Substitutions in an antibody Fv against sporulation protein YqfC

The target is sporulation protein YqfC from Clostridia bacterium, possibly just one domain of it: MAKKKSRVAQKTRQLQEQVVDLLEMPQDVLLDLPKLTMTGRQKLLLENHRGIIEYGLTRVRVKTTAGQLTILGEELLLKNLKPGEMLVEGKISSVTIED

The starting design is an antibody Fv: VH: EVQLQQSGPELVKPGASVKMSCKASGYIFTLYALHWVKQKPGQGLEWIGYIIPSSGKTKYNEKFKGKATLTSDKSSSTAYMELSSLTSEDSAVYYCARDSNLDYWGQGTLVTVSA VL: DIVMTQSPATLSVTPGDRVSLSCRASQSIGSLLHWYRQKSHESPRLLIKYATESLSGIPSRFSGSGSGSDFTLSINSVEPEDVGVYYCQNALTAPWTFGSGTKLEIK

Co-folded model of the target and the binder:
């Protein structure tokens, strides 16, 4: 049995353990992150947010675990409100995240 | 300090027009919509419409289309409302207010329509 | 149009009373509701935004609750200075309609 074959088997096992660790990550950690899905400059679906800071026609600001999300634009309207979920429709000019 | 200073009271005759102003200070005028609200004496509040100063876009309550016209002047940070074809039903206090949550209000402009 | 229904129309109370003002929207507006107080001869003043968030400088005796279509403004110990008319407003979409108001007065 050559030592090179043993080292390859050991590296393979380490990679397999890393994949298993990622797949075993608690789903609540993965779901805690904000998810932004943008369709053109007209629609932004935001999931897993922590609440509205500001809602107006030119500015929507939302708290998330990744920071404060700021959406600037014109005629911004909120639709499909669910706990932790919103759809922003309008003319979106910028999307930024700040601490 | 955010302030919305409205023009003074108007006494006008039926059929005339009146144009009132709302001068903003203490914030960046083009970052917020301005809303207009009507209150007849002893009565509740009616939303008239808004203007977005950065683009000049407006939206009106259907009840006020043809009655109210909203404009703004970015260089003077001033919004305007013109009421046309005045009747006694237009006698009211008219407020301007900032943003969709109406966080700051002007002091109101009293319009009295009298023959 | 979203209709905002407030009750009661008038509420007569004694200082120190705990009171609740009701506001109902004709369709769900989530948490997008604002409360205002208008004292005699004054402009309205924003008290509570987004159904539950008190503005800076508003006494802690004021609180908002509710979501969807049923909302409540509570004053846990009414003071004489709380006299005025209280309005709720749809903040979801235009027309941004107001309720007809609840007049709070001291007996």
């Amino acid at each position: 049995m050559a030592k090179k074959k043993s080292r390859v088997a050991q590296k393979t096992r380490q990679l397999q353990e890393q994949v298993v660790d990622l797949l075993e990550m608690p789903q609540d950690v993965l779901l805690d992150l904000p998810k932004l899905t943008m369709t053109g400059r007209q629609k932004l679906l935001l999931e897993n947010h922590r609440g509205i800071i500001e809602y107006g026609l030119t500015r929507v600001r939302v708290k998330t675990t990744a920071g404060q999300l700021t959406i600037l634009g014109e005629e911004l309207l909120l639709k499909n409100l669910k706990p932790g979920e919103m759809l922003v429709e309008g003319k979106i000019s910028s999307v930024t995240i700040e601490d | 300090e955010v302030q919305l200073q409205q023009s003074g009271p108007e006494l006008v005759k039926p059929g005339a027009s009146v144009k009132m102003s709302c001068k903003a200070s203490g914030y960046i005028f083009t970052l917020y919509a301005l809303h207009w609200v009507k209150q007849k004496p002893g009565q509740g509040l009616e939303w008239i419409g808004y203007i977005i100063p950065s683009s000049g876009k407006t939206k009106y309550n259907e009840k006020f289309k043809g009655k109210a016209t909203l404009t703004s002047d970015k260089s003077s940070s001033t919004a305007y409302m013109e009421l046309s074809s005045l009747t006694s039903e237009d006698s009211a206090v008219y407020y301007c207010a900032r943003d969709s949550n109406l966080d700051y209000w002007g002091q109101g402009t009293l319009v009295t329509v009298s023959a | 149009d979203i209709v905002m229904t407030q009750s009661p129309a008038t509420l007569s109370v004694t200082p120190g009373d705990r009171v609740s003002l009701s506001c109902r929207a004709s369709q769900s507006i989530g948490s997008l509701l604002h409360w205002y107080r208008q004292k005699s001869h004054e402009s309205p003043r924003l008290l509570i935004k987004y159904a539950t968030e008190s503005l800076s400088g508003i006494p802690s005796r004021f609180s908002g609750s509710g979501s969807g279509s049923d909302f409540t403004l509570s004053i846990n110990s009414v003071e004489p200075e709380d006299v005025g008319v209280y309005y709720c407003q749809n903040a979801l979409t235009a027309p941004w309609t107001f309720g007809s108001g609840t007049k709070l007065e001291i007996k």

Residues are numbered sequentially along each chain, not by an antibody scheme. All structures and binding effects here are computed, and only experiments could confirm them.

The Fv starts out over a patch of strands and loops. Target Leu57 packs against VH Ala33, VH Tyr50 and VL Trp96. VH Tyr50 also hydrogen-bonds to target Glu75, while target Glu74 takes a hydrogen bond from VH Ser55 and a salt bridge from VH Lys57. The backbone of VH Leu31 bonds to target Thr58, and VH Asp99 lies near the like charge of target Glu54.

VL Leu32 rests on target Tyr55, Leu78 and Leu81. VL Tyr50 lies against target Ile52, Glu54 and Tyr55, bonding to the backbone of the last. VL Leu92 touches target Leu81 and bonds through its backbone to target Tyr55. Each step is compared with the template, the best design so far.

1. Is complex formation with the target favoured or disfavoured by VH Asp103Glu? Prediction: strongly disfavoured. Asp103, in CDR-H3, has no steady target contact, yet lengthening it by one carbon leaves the Fv without a reliable placement. The contacts do not explain this, and the starting design remains the template.

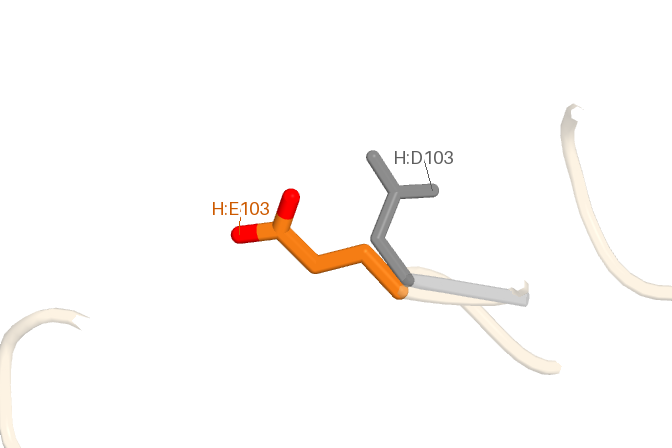
VH Asp103Glu overlaid on the template's pose, with the old side chain gray and the new one orange; target residues, blue in these close-ups, are too distant to appear. Each close-up shows one of several predicted models, with close polar atoms joined by dashes; the discussion ignores those that don't recur across predictions.

2. Does VH Tyr32Phe hurt or help binding? Prediction: it hurts badly. This CDR-H1 tyrosine only grazes target Glu54, Thr58 and Arg59, but with phenylalanine no dependable pose emerges. Only the hydroxyl is removed, which suggests that it matters beside these polar residues. Tyrosine stays.

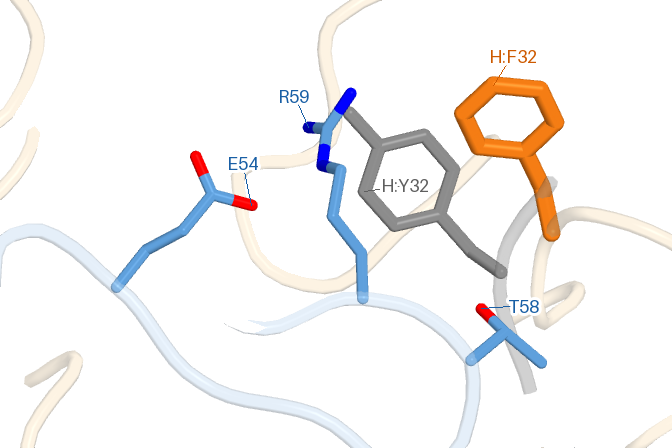
VH Tyr32Phe with target Glu54, Thr58 and Arg59.

3. If VL Gly30Ala were made, would binding suffer? Prediction: no, it would improve. In CDR-L1, glycine scarcely reaches target Leu81, whereas alanine packs against it, a methyl group plausibly suiting the nonpolar leucine. Elsewhere, VH Ile52 settles on target Glu74, VH Lys57 loses its salt bridge there and packs on target Glu75, and VL Leu32 leaves target Leu81. This becomes the template.

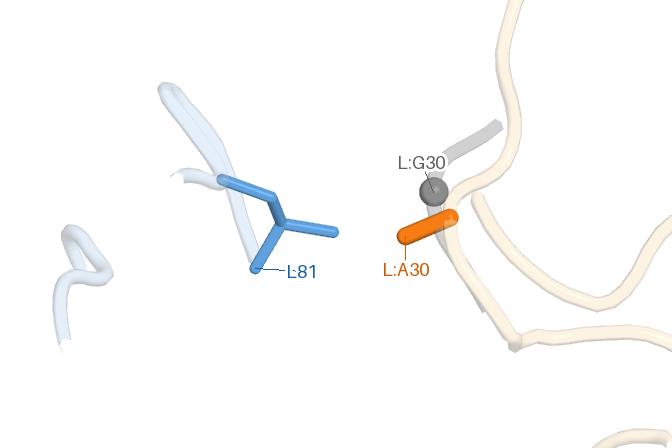
VL Gly30Ala with target Leu81.

4. Is complex formation favoured or disfavoured by VH Asn101Tyr? Prediction: favoured. Asparagine makes no lasting contact from CDR-H3, but the larger tyrosine lies against target Glu54. VH Asp99 also loses its close approach to that like charge, packing on target Gly56 and Leu57 and hydrogen-bonding to the Leu57 backbone. Both the added packing and the eased repulsion probably contribute. Tyr101 joins the template.

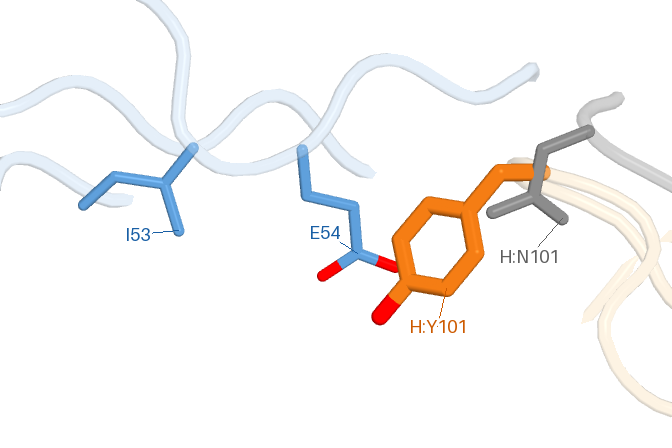
VH Asn101Tyr with target Ile53 and Glu54.

5. Does VH Tyr32Val hurt or help binding? Prediction: it hurts severely. In the current template, Tyr32 packs against target Arg59 and hydrogen-bonds to it; with valine, the complex cannot be placed with confidence. Together with step 2, this suggests that the site needs tyrosine's reach and polar tip. The template is unchanged.

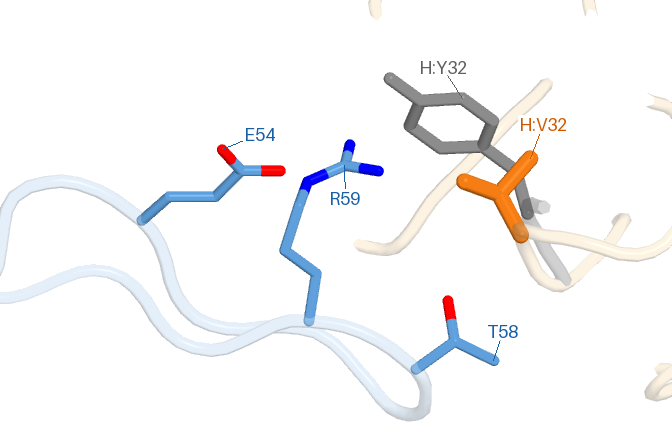
VH Tyr32Val with target Glu54, Thr58 and Arg59.

6. If VH Ser100Lys + VL Glu53Trp were made, would binding suffer? Prediction: yes, greatly. Ser100 in CDR-H3 touches and hydrogen-bonds to target Glu54, while VL Glu53 in CDR-L2 brushes target Ile52. The variant has no convincing pose. Either larger side chain might crowd the interface, but their effects cannot be separated. Neither is kept.

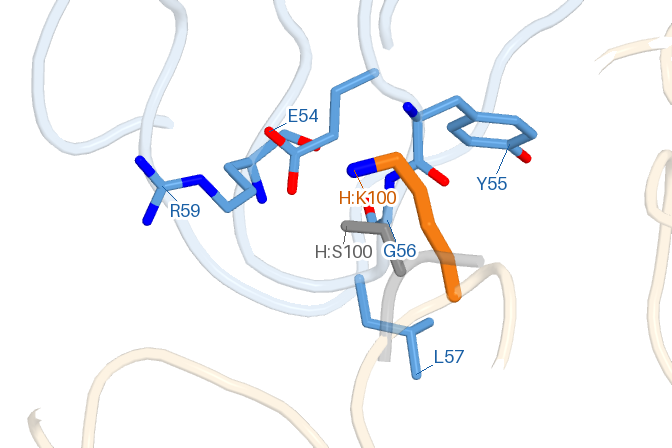
VH Ser100Lys overlaid on the template's pose, with target Glu54, Tyr55, Gly56, Leu57 and Arg59.

7. Is complex formation favoured or disfavoured by VH Tyr101Ala? Prediction: disfavoured. Alanine gives up the packing on target Glu54. VH Asp99 again approaches that like charge, losing its contact with target Gly56 and its backbone bond to target Leu57. VH Ile52 leaves target Glu74, although VL Leu32 regains target Leu81. This near reversal of step 4 supports a role for the ring in organising the loop, and Tyr101 stays.

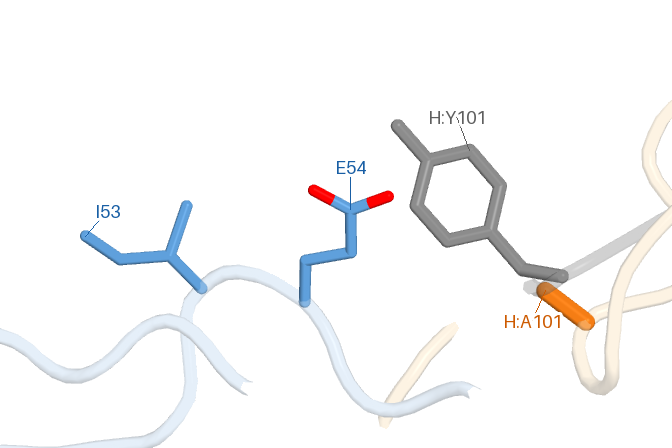
VH Tyr101Ala with target Ile53 and Glu54.

8. Does VH Asp99Tyr hurt or help binding? Prediction: it hurts greatly. Aspartate fits against target Gly56 and Leu57, bonding to the latter's backbone, and tyrosine leaves no trustworthy pose. A bulky ring probably cannot fit so near the target's main chain or reproduce that bond. Asp99 is retained.

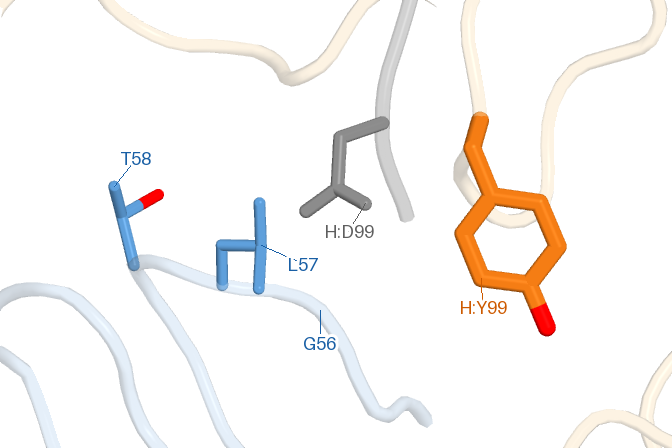
VH Asp99Tyr with target Gly56, Leu57 and Thr58.

9. If VH Tyr50Trp were made, would binding suffer? Prediction: no, it would hold about steady. Both CDR-H2 rings pack on target Leu57. Tryptophan trades the hydrogen bond to target Glu75 for packing against it, which may compensate. With no clear gain, the template keeps tyrosine.

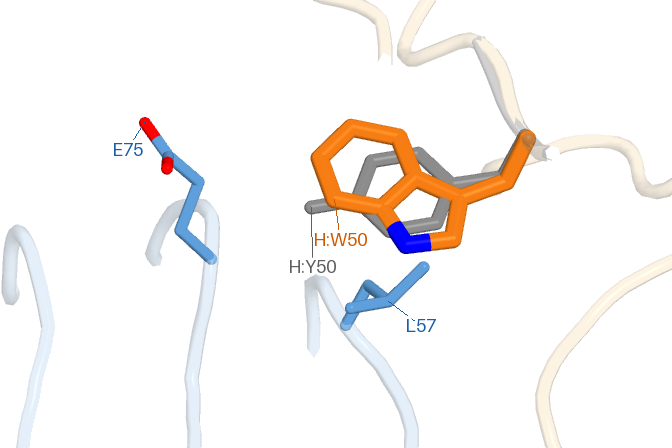
VH Tyr50Trp with target Leu57 and Glu75.

10. Is complex formation favoured or disfavoured by VH His35Tyr + VH Tyr50Phe? Prediction: heavily disfavoured. His35 in CDR-H1 lightly touches target Leu57, and Tyr50 packs there while bonding to target Glu75. Once both change, no reliable pose remains. Step 9 tolerates losing that bond, so crowding by Tyr35 is plausible, but neither substitution is tested alone. Both are dropped.

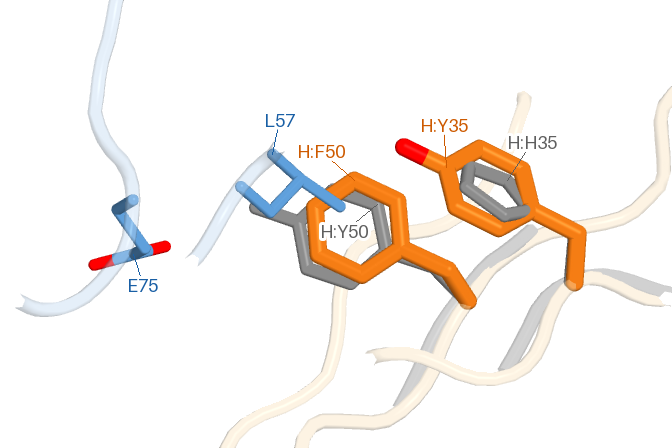
VH His35Tyr + VH Tyr50Phe overlaid on the template's pose, with target Leu57 and Glu75.

11. Does VH Leu31Ser + VH Ser100Gly hurt or help binding? Prediction: it helps. Position 31 in CDR-H1 keeps its backbone bond to target Thr58. Gly100 gives up serine's packing and hydrogen bond with target Glu54, and merely skims target Glu54, Tyr55 and Gly56. Meanwhile, VL Leu32 picks up target Leu81 and VL Tyr50 picks up target Ile52. Smaller side chains may let the Fv settle better, though neither substitution can be credited alone. Both enter the template.

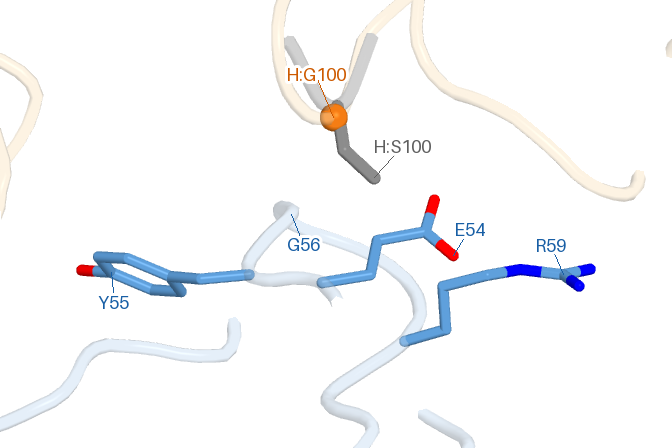
VH Ser100Gly with target Glu54, Tyr55, Gly56 and Arg59.

12. If VL Leu33Val were made, would binding suffer? Prediction: no, it would stay much the same. Neither nonpolar side chain makes steady contact with the target from this CDR-L1 position, consistent with the lack of effect. Leucine stays.

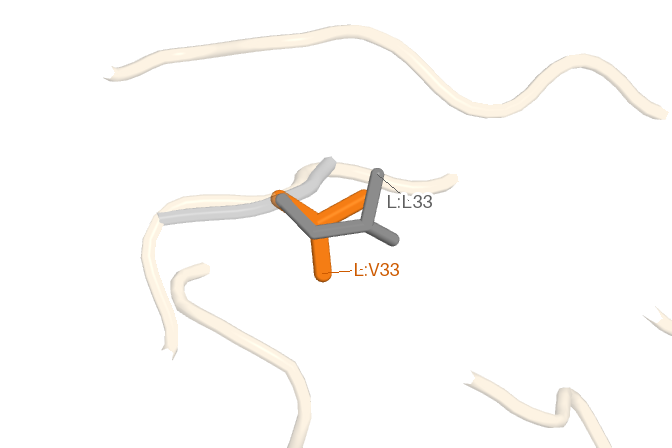
VL Leu33Val, with no target residue near enough to draw.

13. Is complex formation favoured or disfavoured by VH Lys57Thr? Prediction: neither; it is essentially unaffected. This CDR-H2 lysine now forms salt bridges with target Glu74 and Glu75. Threonine keeps only the packing on Glu75, and VH Tyr50 loses its bond to that residue. These polar links apparently add little overall, perhaps because water competes for them. The template keeps lysine.

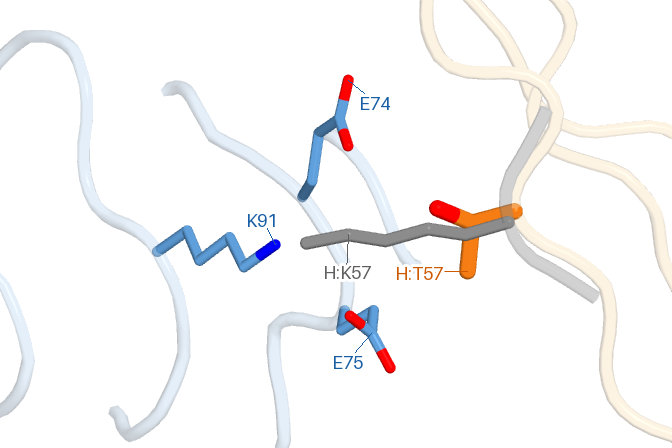
VH Lys57Thr with target Glu74, Glu75 and Lys91.

14. Does VH Ile28Thr hurt or help binding? Prediction: neither. This CDR-H1 position has no persistent target contact before or after, so a more polar side chain seems to matter little. The substitution is not carried forward.

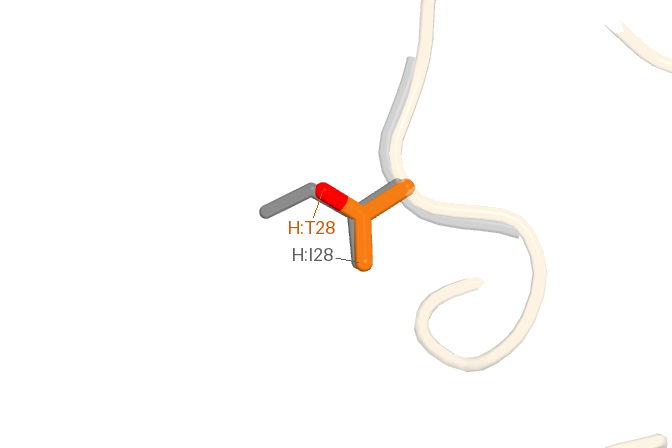
VH Ile28Thr, with no target residue close enough to show.

15. If VH Leu102Phe were made, would binding suffer? Prediction: no, it would be about level. Although it follows Tyr101 in CDR-H3, neither leucine nor phenylalanine engages the target steadily, so the ring adds no lasting packing there. Leucine remains.

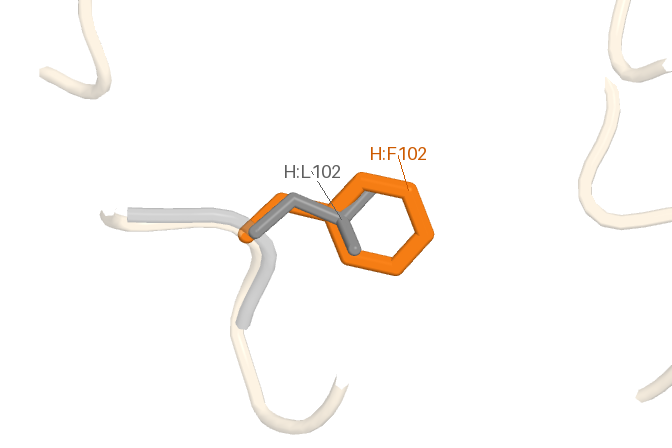
VH Leu102Phe, with no target residue within drawing range.

16. Is complex formation favoured or disfavoured by VL Leu55Met? Prediction: neither, to any clear degree. This exchanges similar nonpolar side chains in CDR-L2, and neither holds a contact with the target. The template stands.

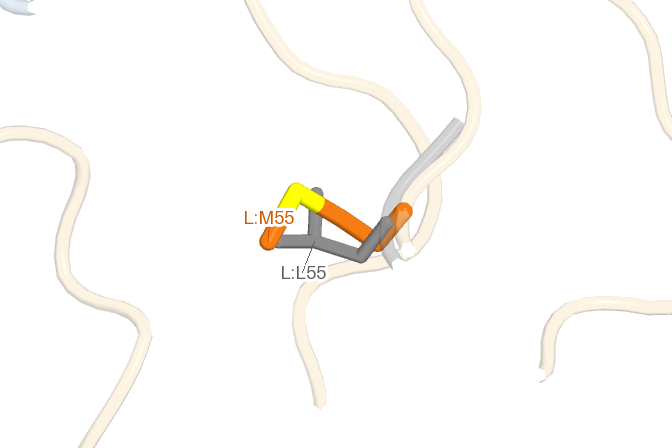
VL Leu55Met, with no target residue near enough to appear.

17. Does VH Ala33Leu + VH Tyr101Val hurt or help binding? Prediction: it hurts badly. Ala33 in CDR-H1 packs on target Leu57 and Tyr101 on target Glu54, but the variant finds no dependable pose. Step 7 suggests that losing the ring is costly, and leucine may also crowd target Leu57; their shares are unknown. Neither is adopted.

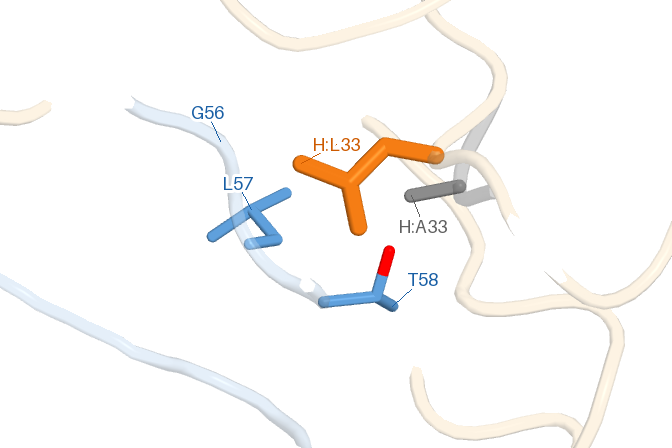
VH Ala33Leu overlaid on the template's pose, with target Gly56, Leu57 and Thr58.

The best design overall comes from step 11 and carries VL Gly30Ala + VH Leu31Ser + VH Ser100Gly + VH Asn101Tyr. It is predicted to bind far better than the start, with a confidently modelled interface.

Its sequence is: VH: EVQLQQSGPELVKPGASVKMSCKASGYIFTSYALHWVKQKPGQGLEWIGYIIPSSGKTKYNEKFKGKATLTSDKSSSTAYMELSSLTSEDSAVYYCARDGYLDYWGQGTLVTVSA VL: DIVMTQSPATLSVTPGDRVSLSCRASQSIASLLHWYRQKSHESPRLLIKYATESLSGIPSRFSGSGSGSDFTLSINSVEPEDVGVYYCQNALTAPWTFGSGTKLEIK

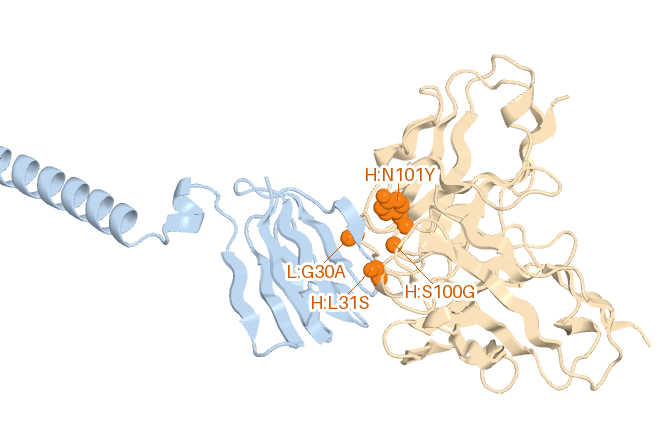
The whole final complex, with the target pale blue, the binder pale orange and side chains that differ from the start as orange spheres.

For this target, the predictions favour close packing along target Glu54 to Arg59. That means tyrosine at VH 101 against target Glu54, aspartate at VH 99 bonding to the target Leu57 backbone, and tyrosine at VH 32 against target Arg59. Target Leu57 is enclosed by VH Ala33, VL Trp96 and a ring at VH 50, either tyrosine or tryptophan. Alanine at VL 30 suits target Leu81, and VH Ser31 and Gly100 are favoured as a pair. VL Leu32, Tyr50 and Leu92 hold target Tyr55 in the model, though none is varied. Salt bridges from VH 57 to target Glu74 and Glu75 appear dispensable.

The predictions argue against phenylalanine or valine at VH 32, a bulky ring at VH 99, shrinking VH Tyr101, and lengthening VH Asp103 despite its lack of steady contact. Larger side chains at VH 33, 35 and 100 or VL 53 also warrant caution, although each fares poorly only as part of a pair.